Shaping a minibinder for UPF0235 protein CL902_11025

The site on UPF0235 protein CL902_11025, from Chloroflexota, mixes hydrophobic side chains with polar and charged ones across strands, loops and a helix. A binder must cover this varied surface while paying for the water it strips from polar groups. All structures and outcomes here are computed predictions, with no experimental check.

Target sequence: METQNGKPAESNSTLKIRVQPRASRNQVDGFEEDTLRLRVTAPPTEGKANAGVIALLARTLGISKSRIEIIRGHNSRDKIVSIRALTAPEVLSRIEATGID

Starting binder, 94 residues: QSIRGKLAEVEYNLNVAAGILKKEELSKKDIRLFRFVFSQIENEVEEIEEQLRTEPVSPELRRDTERKLRAYKRFLREFRREFERKLRERRRRQ

Co-folded model of the target and the binder:
Amino acid sequence: METQNGKPAESNSTLKIRVQPRASRNQVDGFEEDTLRLRVTAPPTEGKANAGVIALLARTLGISKSRIEIIRGHNSRDKIVSIRALTAPEVLSRIEATGID
Amino acid sequence: QSIRGKLAEVEYNLNVAAGILKKEELSKKDIRLFRFVFSQIENEVEEIEEQLRTEPVSPELRRDTERKLRAYKRFLREFRREFERKLRERRRRQ
């Protein structure tokens, strides 16, 4: 068992997203190859879309917002998000559980 | 997150990708998972390379990390080639 202090080794994931701001609702649209398409109601200005993205992903993945960080593309519709303590298969499974397939 | 921690994550994800490629035929879900995991590894390798450029790293850790990154990149090229071959085969069967 590969752990520190008796806990499983921490596994982090990254997720490519493409964001449509000013949408009529907050929604996960589905994957296009390796990129998750999202809609958020927030405008694209001053981090509001980014906050909307984090809130939407937190709800979708069933984790706290503090485990989600935008690490690239803060001012772009194409972003990379870091997700703490979920493996890649776990992230994908939780997203697919929302019925986007 | 430490370089060693990121290396462990890369190795975990390489094993996931390799496991998918062992299947004779890939389902739609297999293809999606492979693409997702492959992208993870590419991002993690980039992050490790950035840490090597921006953080103080002992000569021993640097040499070990660079050796591992070369091996990982070799695996990624091989995995991409094999994945694309399986996709071409899948198309021919349709």
């Amino acid at each position: 068992m590969e752990t520190q202090n008796g806990k499983p080794a921490e596994s982090n994931s990254t997720l490519k997203i493409r964001v449509q701001p000013r949408a009529s609702r907050n929604q996960v649209d589905g994957f296009e190859e390796d990129t998750l398409r999202l809609r958020v109601t927030a405008p694209p200005t001053e981090g509001k879309a980014n906050a909307g993205v984090i809130a939407l992903l937190a709800r979708t993945l069933g984790i706290s917002k503090s485990r989600i960080e935008i690490i690239r593309g803060h001012n772009s519709r194409d972003k990379i998000v870091s997700i703490r303590a979920l493996t890649a298969p776990e992230v994908l499974s939780r997203i697919e559980a929302t019925g986007i397939d | 997150q430490s370089i060693r921690g990121k290396l462990a994550e890369v190795e975990y994800n390489l094993n996931v990708a390799a496991g998918i490629l062992k299947k004779e035929e890939l389902s739609k879900k297999d293809i999606r998972l492979f693409r997702f995991v492959f992208s993870q590894i590419e991002n993690e390798v980039e992050e490790i390379e950035e840490q090597l450029r921006t953080e103080p790293v002992s000569p021993e850790l640097r040499r070990d990390t660079e050796r591992k990154l070369r091996a990982y990149k070799r695996f990624l090229r091989e995995f991409r080639r094999e994945f694309e071959r399986k996709l071409r085969e899948r198309r021919r069967r349709q």

Every swap is in the binder. Each variant is made from, and compared with, the best design so far, called the reference.

What does E9→N do in the binder's first helix?

Result: Computed binding goes up, and this variant becomes the reference. The glutamate lies against target S11 and N12 and hydrogen-bonds to the N12 backbone, whereas asparagine only brushes that stretch. These contacts do not explain the gain.

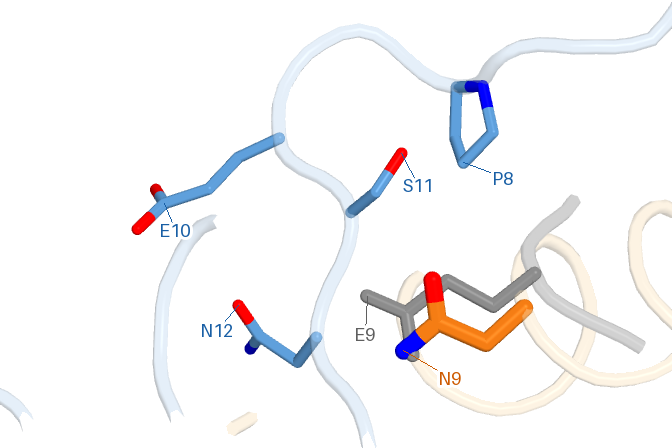
E9→N beside target P8, E10, S11 and N12, with the old side chain gray, the new one orange and target residues blue. Only one of the repeated predictions is pictured each time, with dashes for its possible hydrogen bonds; only those that persist from model to model count as bonds in the text.

What about reversing a charge in the second helix with E44→K?

Result: Computed binding holds steady, and the reference stays. Glutamate grazes target T14 and lysine grazes target N12, so probably neither is engaged enough to matter.

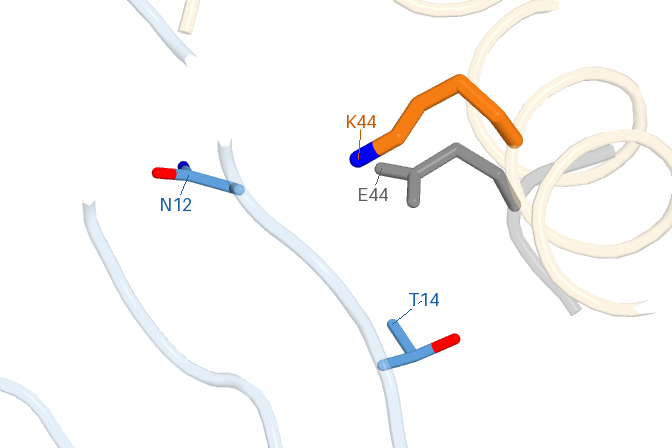
E44→K near target N12 and T14.

How do Q1→L, Y12→G, S39→Q and Q40→L fare together?

Result: Computed binding drops sharply, and the swaps are discarded. In the reference, binder Q1, S39 and Q40 hydrogen-bond to target N12, D34 and T14 respectively, while binder Y12 covers target G6, K7, P8 and T87. The variant cannot be placed reliably on the target, and no single swap can be blamed.

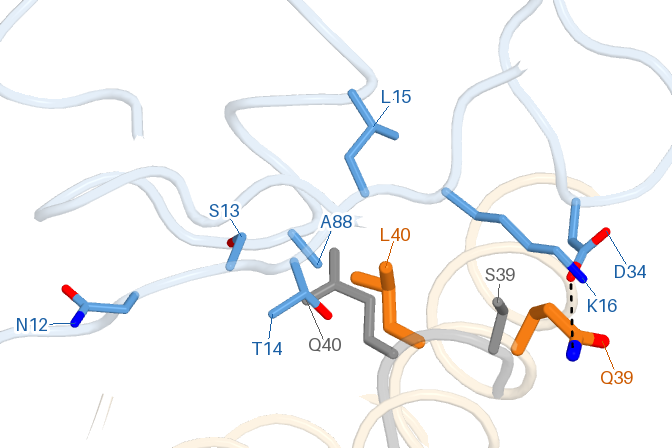
Q40→L and S39→Q with target S13, T14, D34 and A88.

What follows from N43→I in the second helix?

Result: The swap is expected to help greatly and joins the reference. Asparagine touches target K16, while isoleucine also reaches T14 and I80 on the target's strands. A branched hydrocarbon likely suits the carbon-rich parts of these side chains better than an amide does.

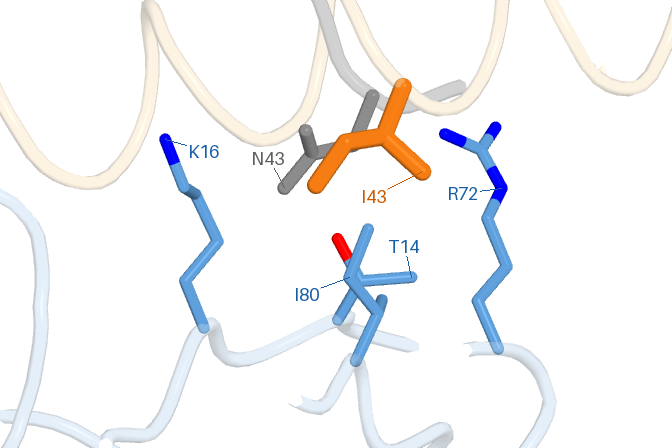
N43→I among target T14, K16, R72 and I80.

And I43→D at the same position?

Result: Computed binding falls steeply, so isoleucine stays. Aspartate only skims target T14, and binder E46 and E47 lose their salt bridges to target R72. A carboxylate is costly to pull out of water, and this patch seems to offer little in return.

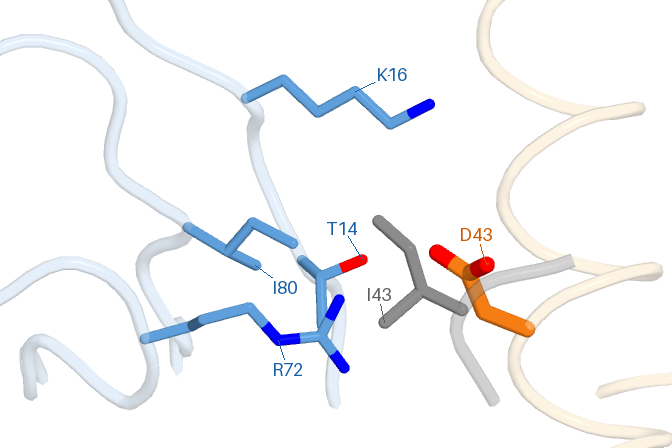
I43→D among target T14, K16, R72 and I80.

What happens one helical turn earlier, with Q40→V?

Result: Computed binding rises, and valine is carried forward. Glutamine contacts target S13, T14 and A88 and hydrogen-bonds to the T14 backbone; valine keeps only A88. A compact nonpolar group may be cheap enough to bury here to outweigh the lost bond.

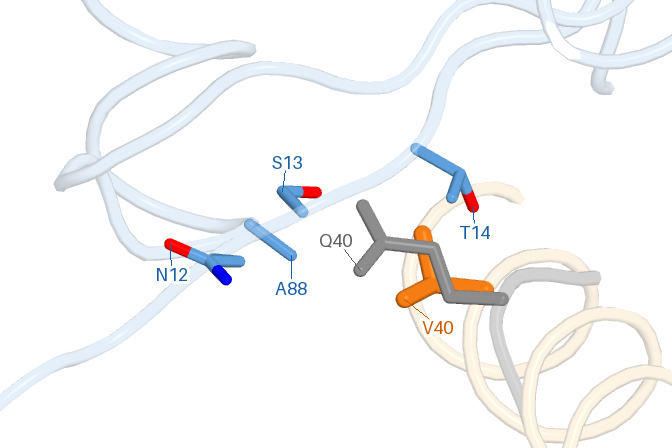
Q40→V beside target S13, T14 and A88.

What is the combined effect of A8→G, I43→T, E47→M and P56→R?

Result: The set is expected to hurt and is not kept. Threonine holds target T14 and I80 but loses K16, and methionine trades a salt bridge to target R72 for contact with I71. Binder position 8 hardly meets the target, and loop position 56 makes no lasting contact. The swaps' separate effects cannot be read from this variant.

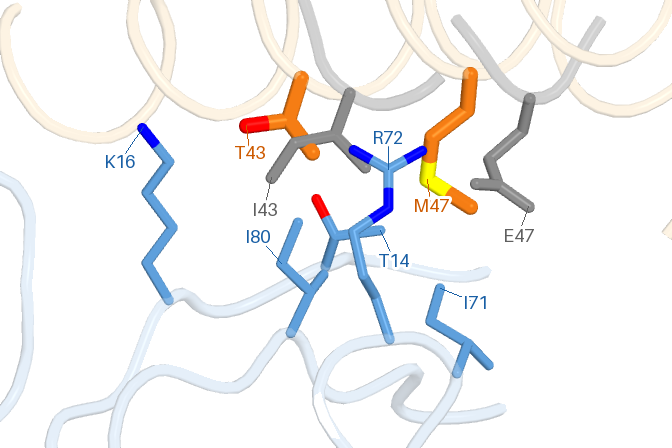
I43→T and E47→M with target T14, K16, I71, R72 and I80.

What does I43→T do alone?

Result: Computed binding goes down, leaving the reference in place. Contact with target K16 again disappears, and a hydrogen bond gained between binder S39 and target D34 does not make up the difference. Threonine is branched like isoleucine, but its hydroxyl probably fits less well beside target I80.

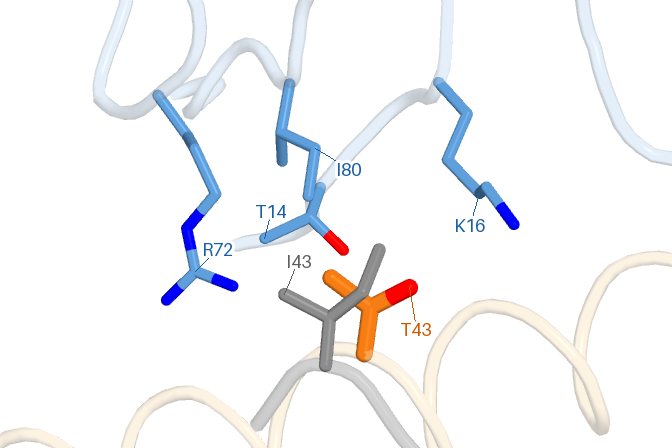
I43→T among target T14, K16, R72 and I80.

How does the binder respond to A17→V, L33→A, I43→V and E44→F?

Result: Together they are expected to help, and all four enter the reference. Phenylalanine rests on target N12 and S13, where glutamate has no lasting contact. Binder V43 keeps target T14 and I80 but not K16, binder A33 gives up most of leucine's contact with target P89 and L92, and binder position 17 stays off the interface. The new aromatic contact is a plausible contributor, but it is not tested alone.

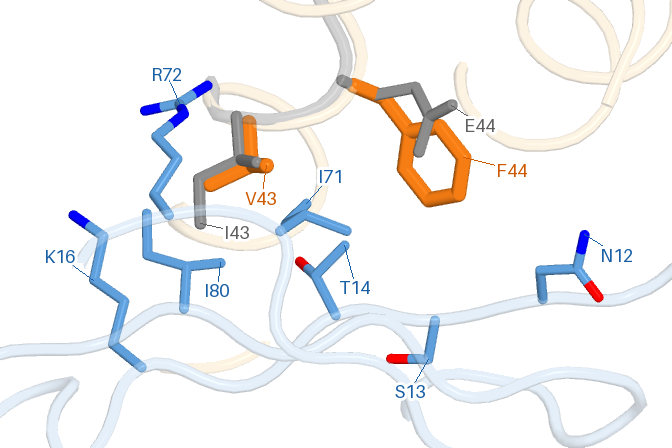
I43→V and E44→F with target N12, S13, T14, K16 and I80.

What comes of A33→W in the second helix?

Result: Computed binding is about the same, so alanine remains. Where alanine just reaches target L92, tryptophan spreads over P89, L92, S93 and E96 and hydrogen-bonds to E96. Binder R32 loses contact with target F31, which may offset the added surface.

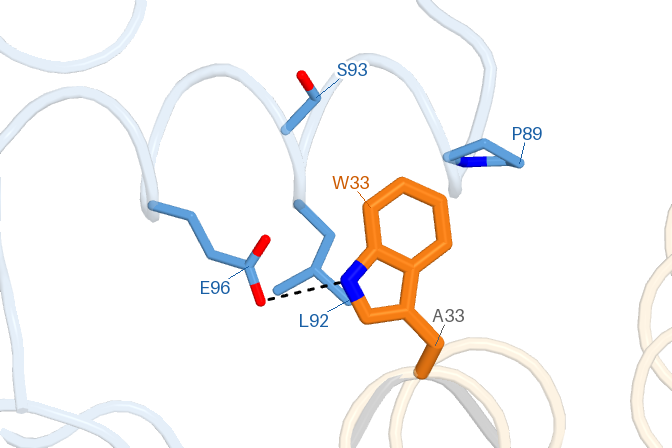
A33→W against target P89, L92, S93 and E96.

How does V40→K fare?

Result: This swap is expected to hurt badly and is dropped. Valine sits against target A88, but the lysine variant has no dependable predicted placement. A long, charged side chain may lack both room and water here.

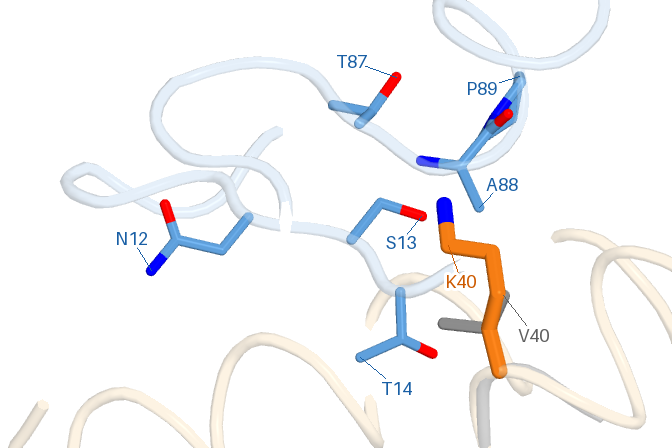
V40→K laid onto the reference's pose, near target S13, T14, T87, A88 and P89.

What about going back to glutamine with V40→Q?

Result: Computed binding declines, and valine stays. Glutamine regains target S13 and T14, including the backbone hydrogen bond. The comparison now agrees in both directions, suggesting that these contacts do not repay the cost of burying an amide.

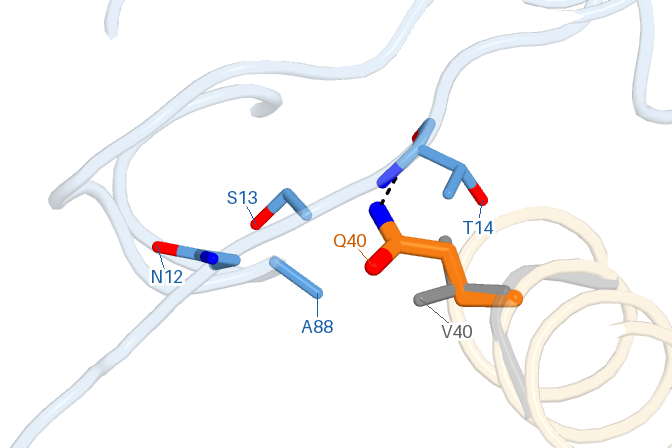
V40→Q beside target S13, T14 and A88.

What does R35→F do in the second helix?

Result: Little changes in computed binding, and the reference stands. Arginine leans on target E33 without a salt bridge, and phenylalanine touches both E33 and D34. This acidic loop appears to have little preference between them.

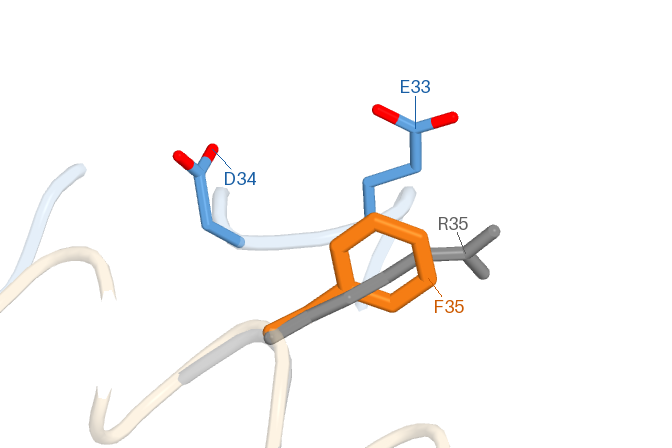
R35→F beside target E33 and D34.

What happens with Q1→E, A33→V, F36→V and V40→S?

Result: Computed binding goes down, and none is kept. Binder F36 nestles among target L15, F31, A88, V91 and L92, whereas valine there reaches only F31 and L92. Serine exchanges target A88 for hydrogen bonds to T14. Binder E1 keeps target N12 but loses E10, and binder V33 meets target L92. Thinner hydrophobic packing at positions 36 and 40 is a likely cause, though no swap is isolated.

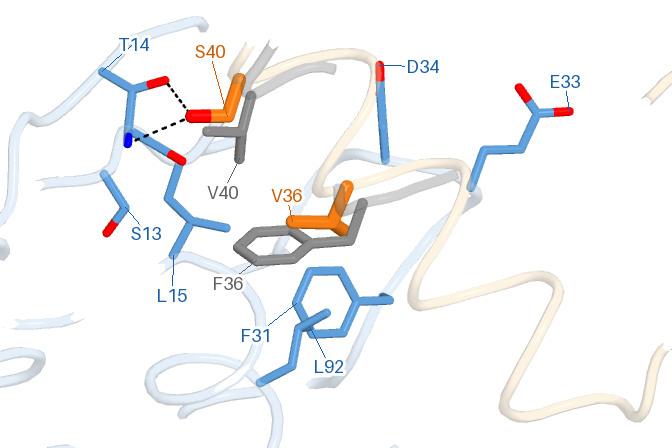
F36→V and V40→S with target T14, L15, F31 and L92.

Where do N9→E, V40→I, V45→I and E47→Q lead?

Result: The combination is expected to hurt, so the reference is unchanged. Binder N9 by now hydrogen-bonds to the backbone of target E10 and N12, and glutamate keeps only the N12 bond. Binder I40 adds target T14, binder Q47 lacks the salt bridge to target R72, and binder position 45 makes no lasting contact. The loss fits the earlier preference for asparagine at position 9, but other swaps may share in it.

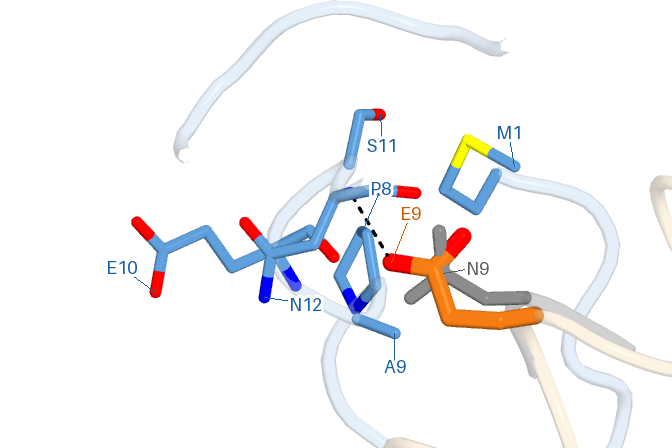
N9→E beside target P8, E10, S11 and N12.

What does E47→Q do by itself?

Result: Computed binding stays level, and glutamate is retained. Glutamine loses the salt bridge to target R72 and only brushes I71. That bridge seems dispensable, perhaps because binder E46 still pairs with the same arginine.

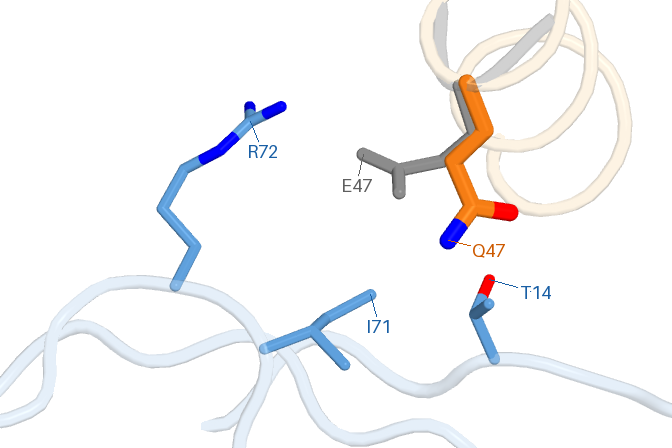
E47→Q near target T14, I71 and R72.

The best design overall carries E9→N, A17→V, L33→A, Q40→V, N43→V and E44→F. Its computed binding is far above that of the start, and its interface is predicted with confidence.

Final sequence: QSIRGKLANVEYNLNVVAGILKKEELSKKDIRAFRFVFSVIEVFVEEIEEQLRTEPVSPELRRDTERKLRAYKRFLREFRREFERKLRERRRRQ

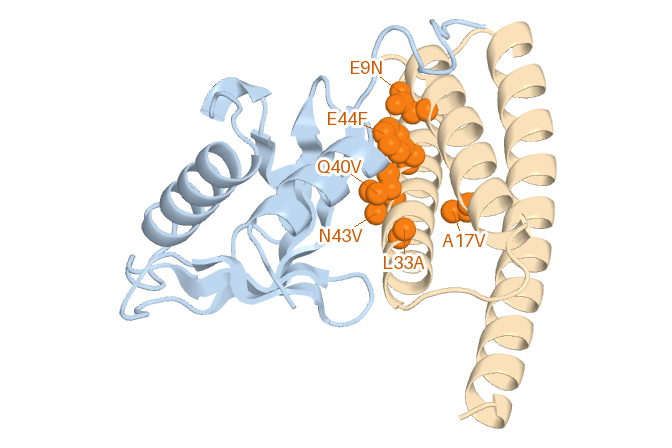
The final complex, with the target pale blue, the binder pale orange and side chains that differ from the start as orange spheres.

For this target, the predictions favor a nonpolar face along the binder's second helix. The clearest preferences are compact valine at position 40, against target A88, and a branched hydrocarbon at 43, against target T14 and I80. Isoleucine at 43 is supported on its own, valine only in combination. Phenylalanines at 36, in the hydrophobic patch around target L15 and L92, and at 44, over target N12 and S13, also look useful, on evidence from grouped swaps.

Around that face, the predictions favor asparagine over glutamate at binder position 9, and they tolerate the single swaps tried at 33, 35 and 47. They disfavor lysine or glutamine at 40 and aspartate, asparagine or threonine at 43, even where the polar choice brings an extra hydrogen bond.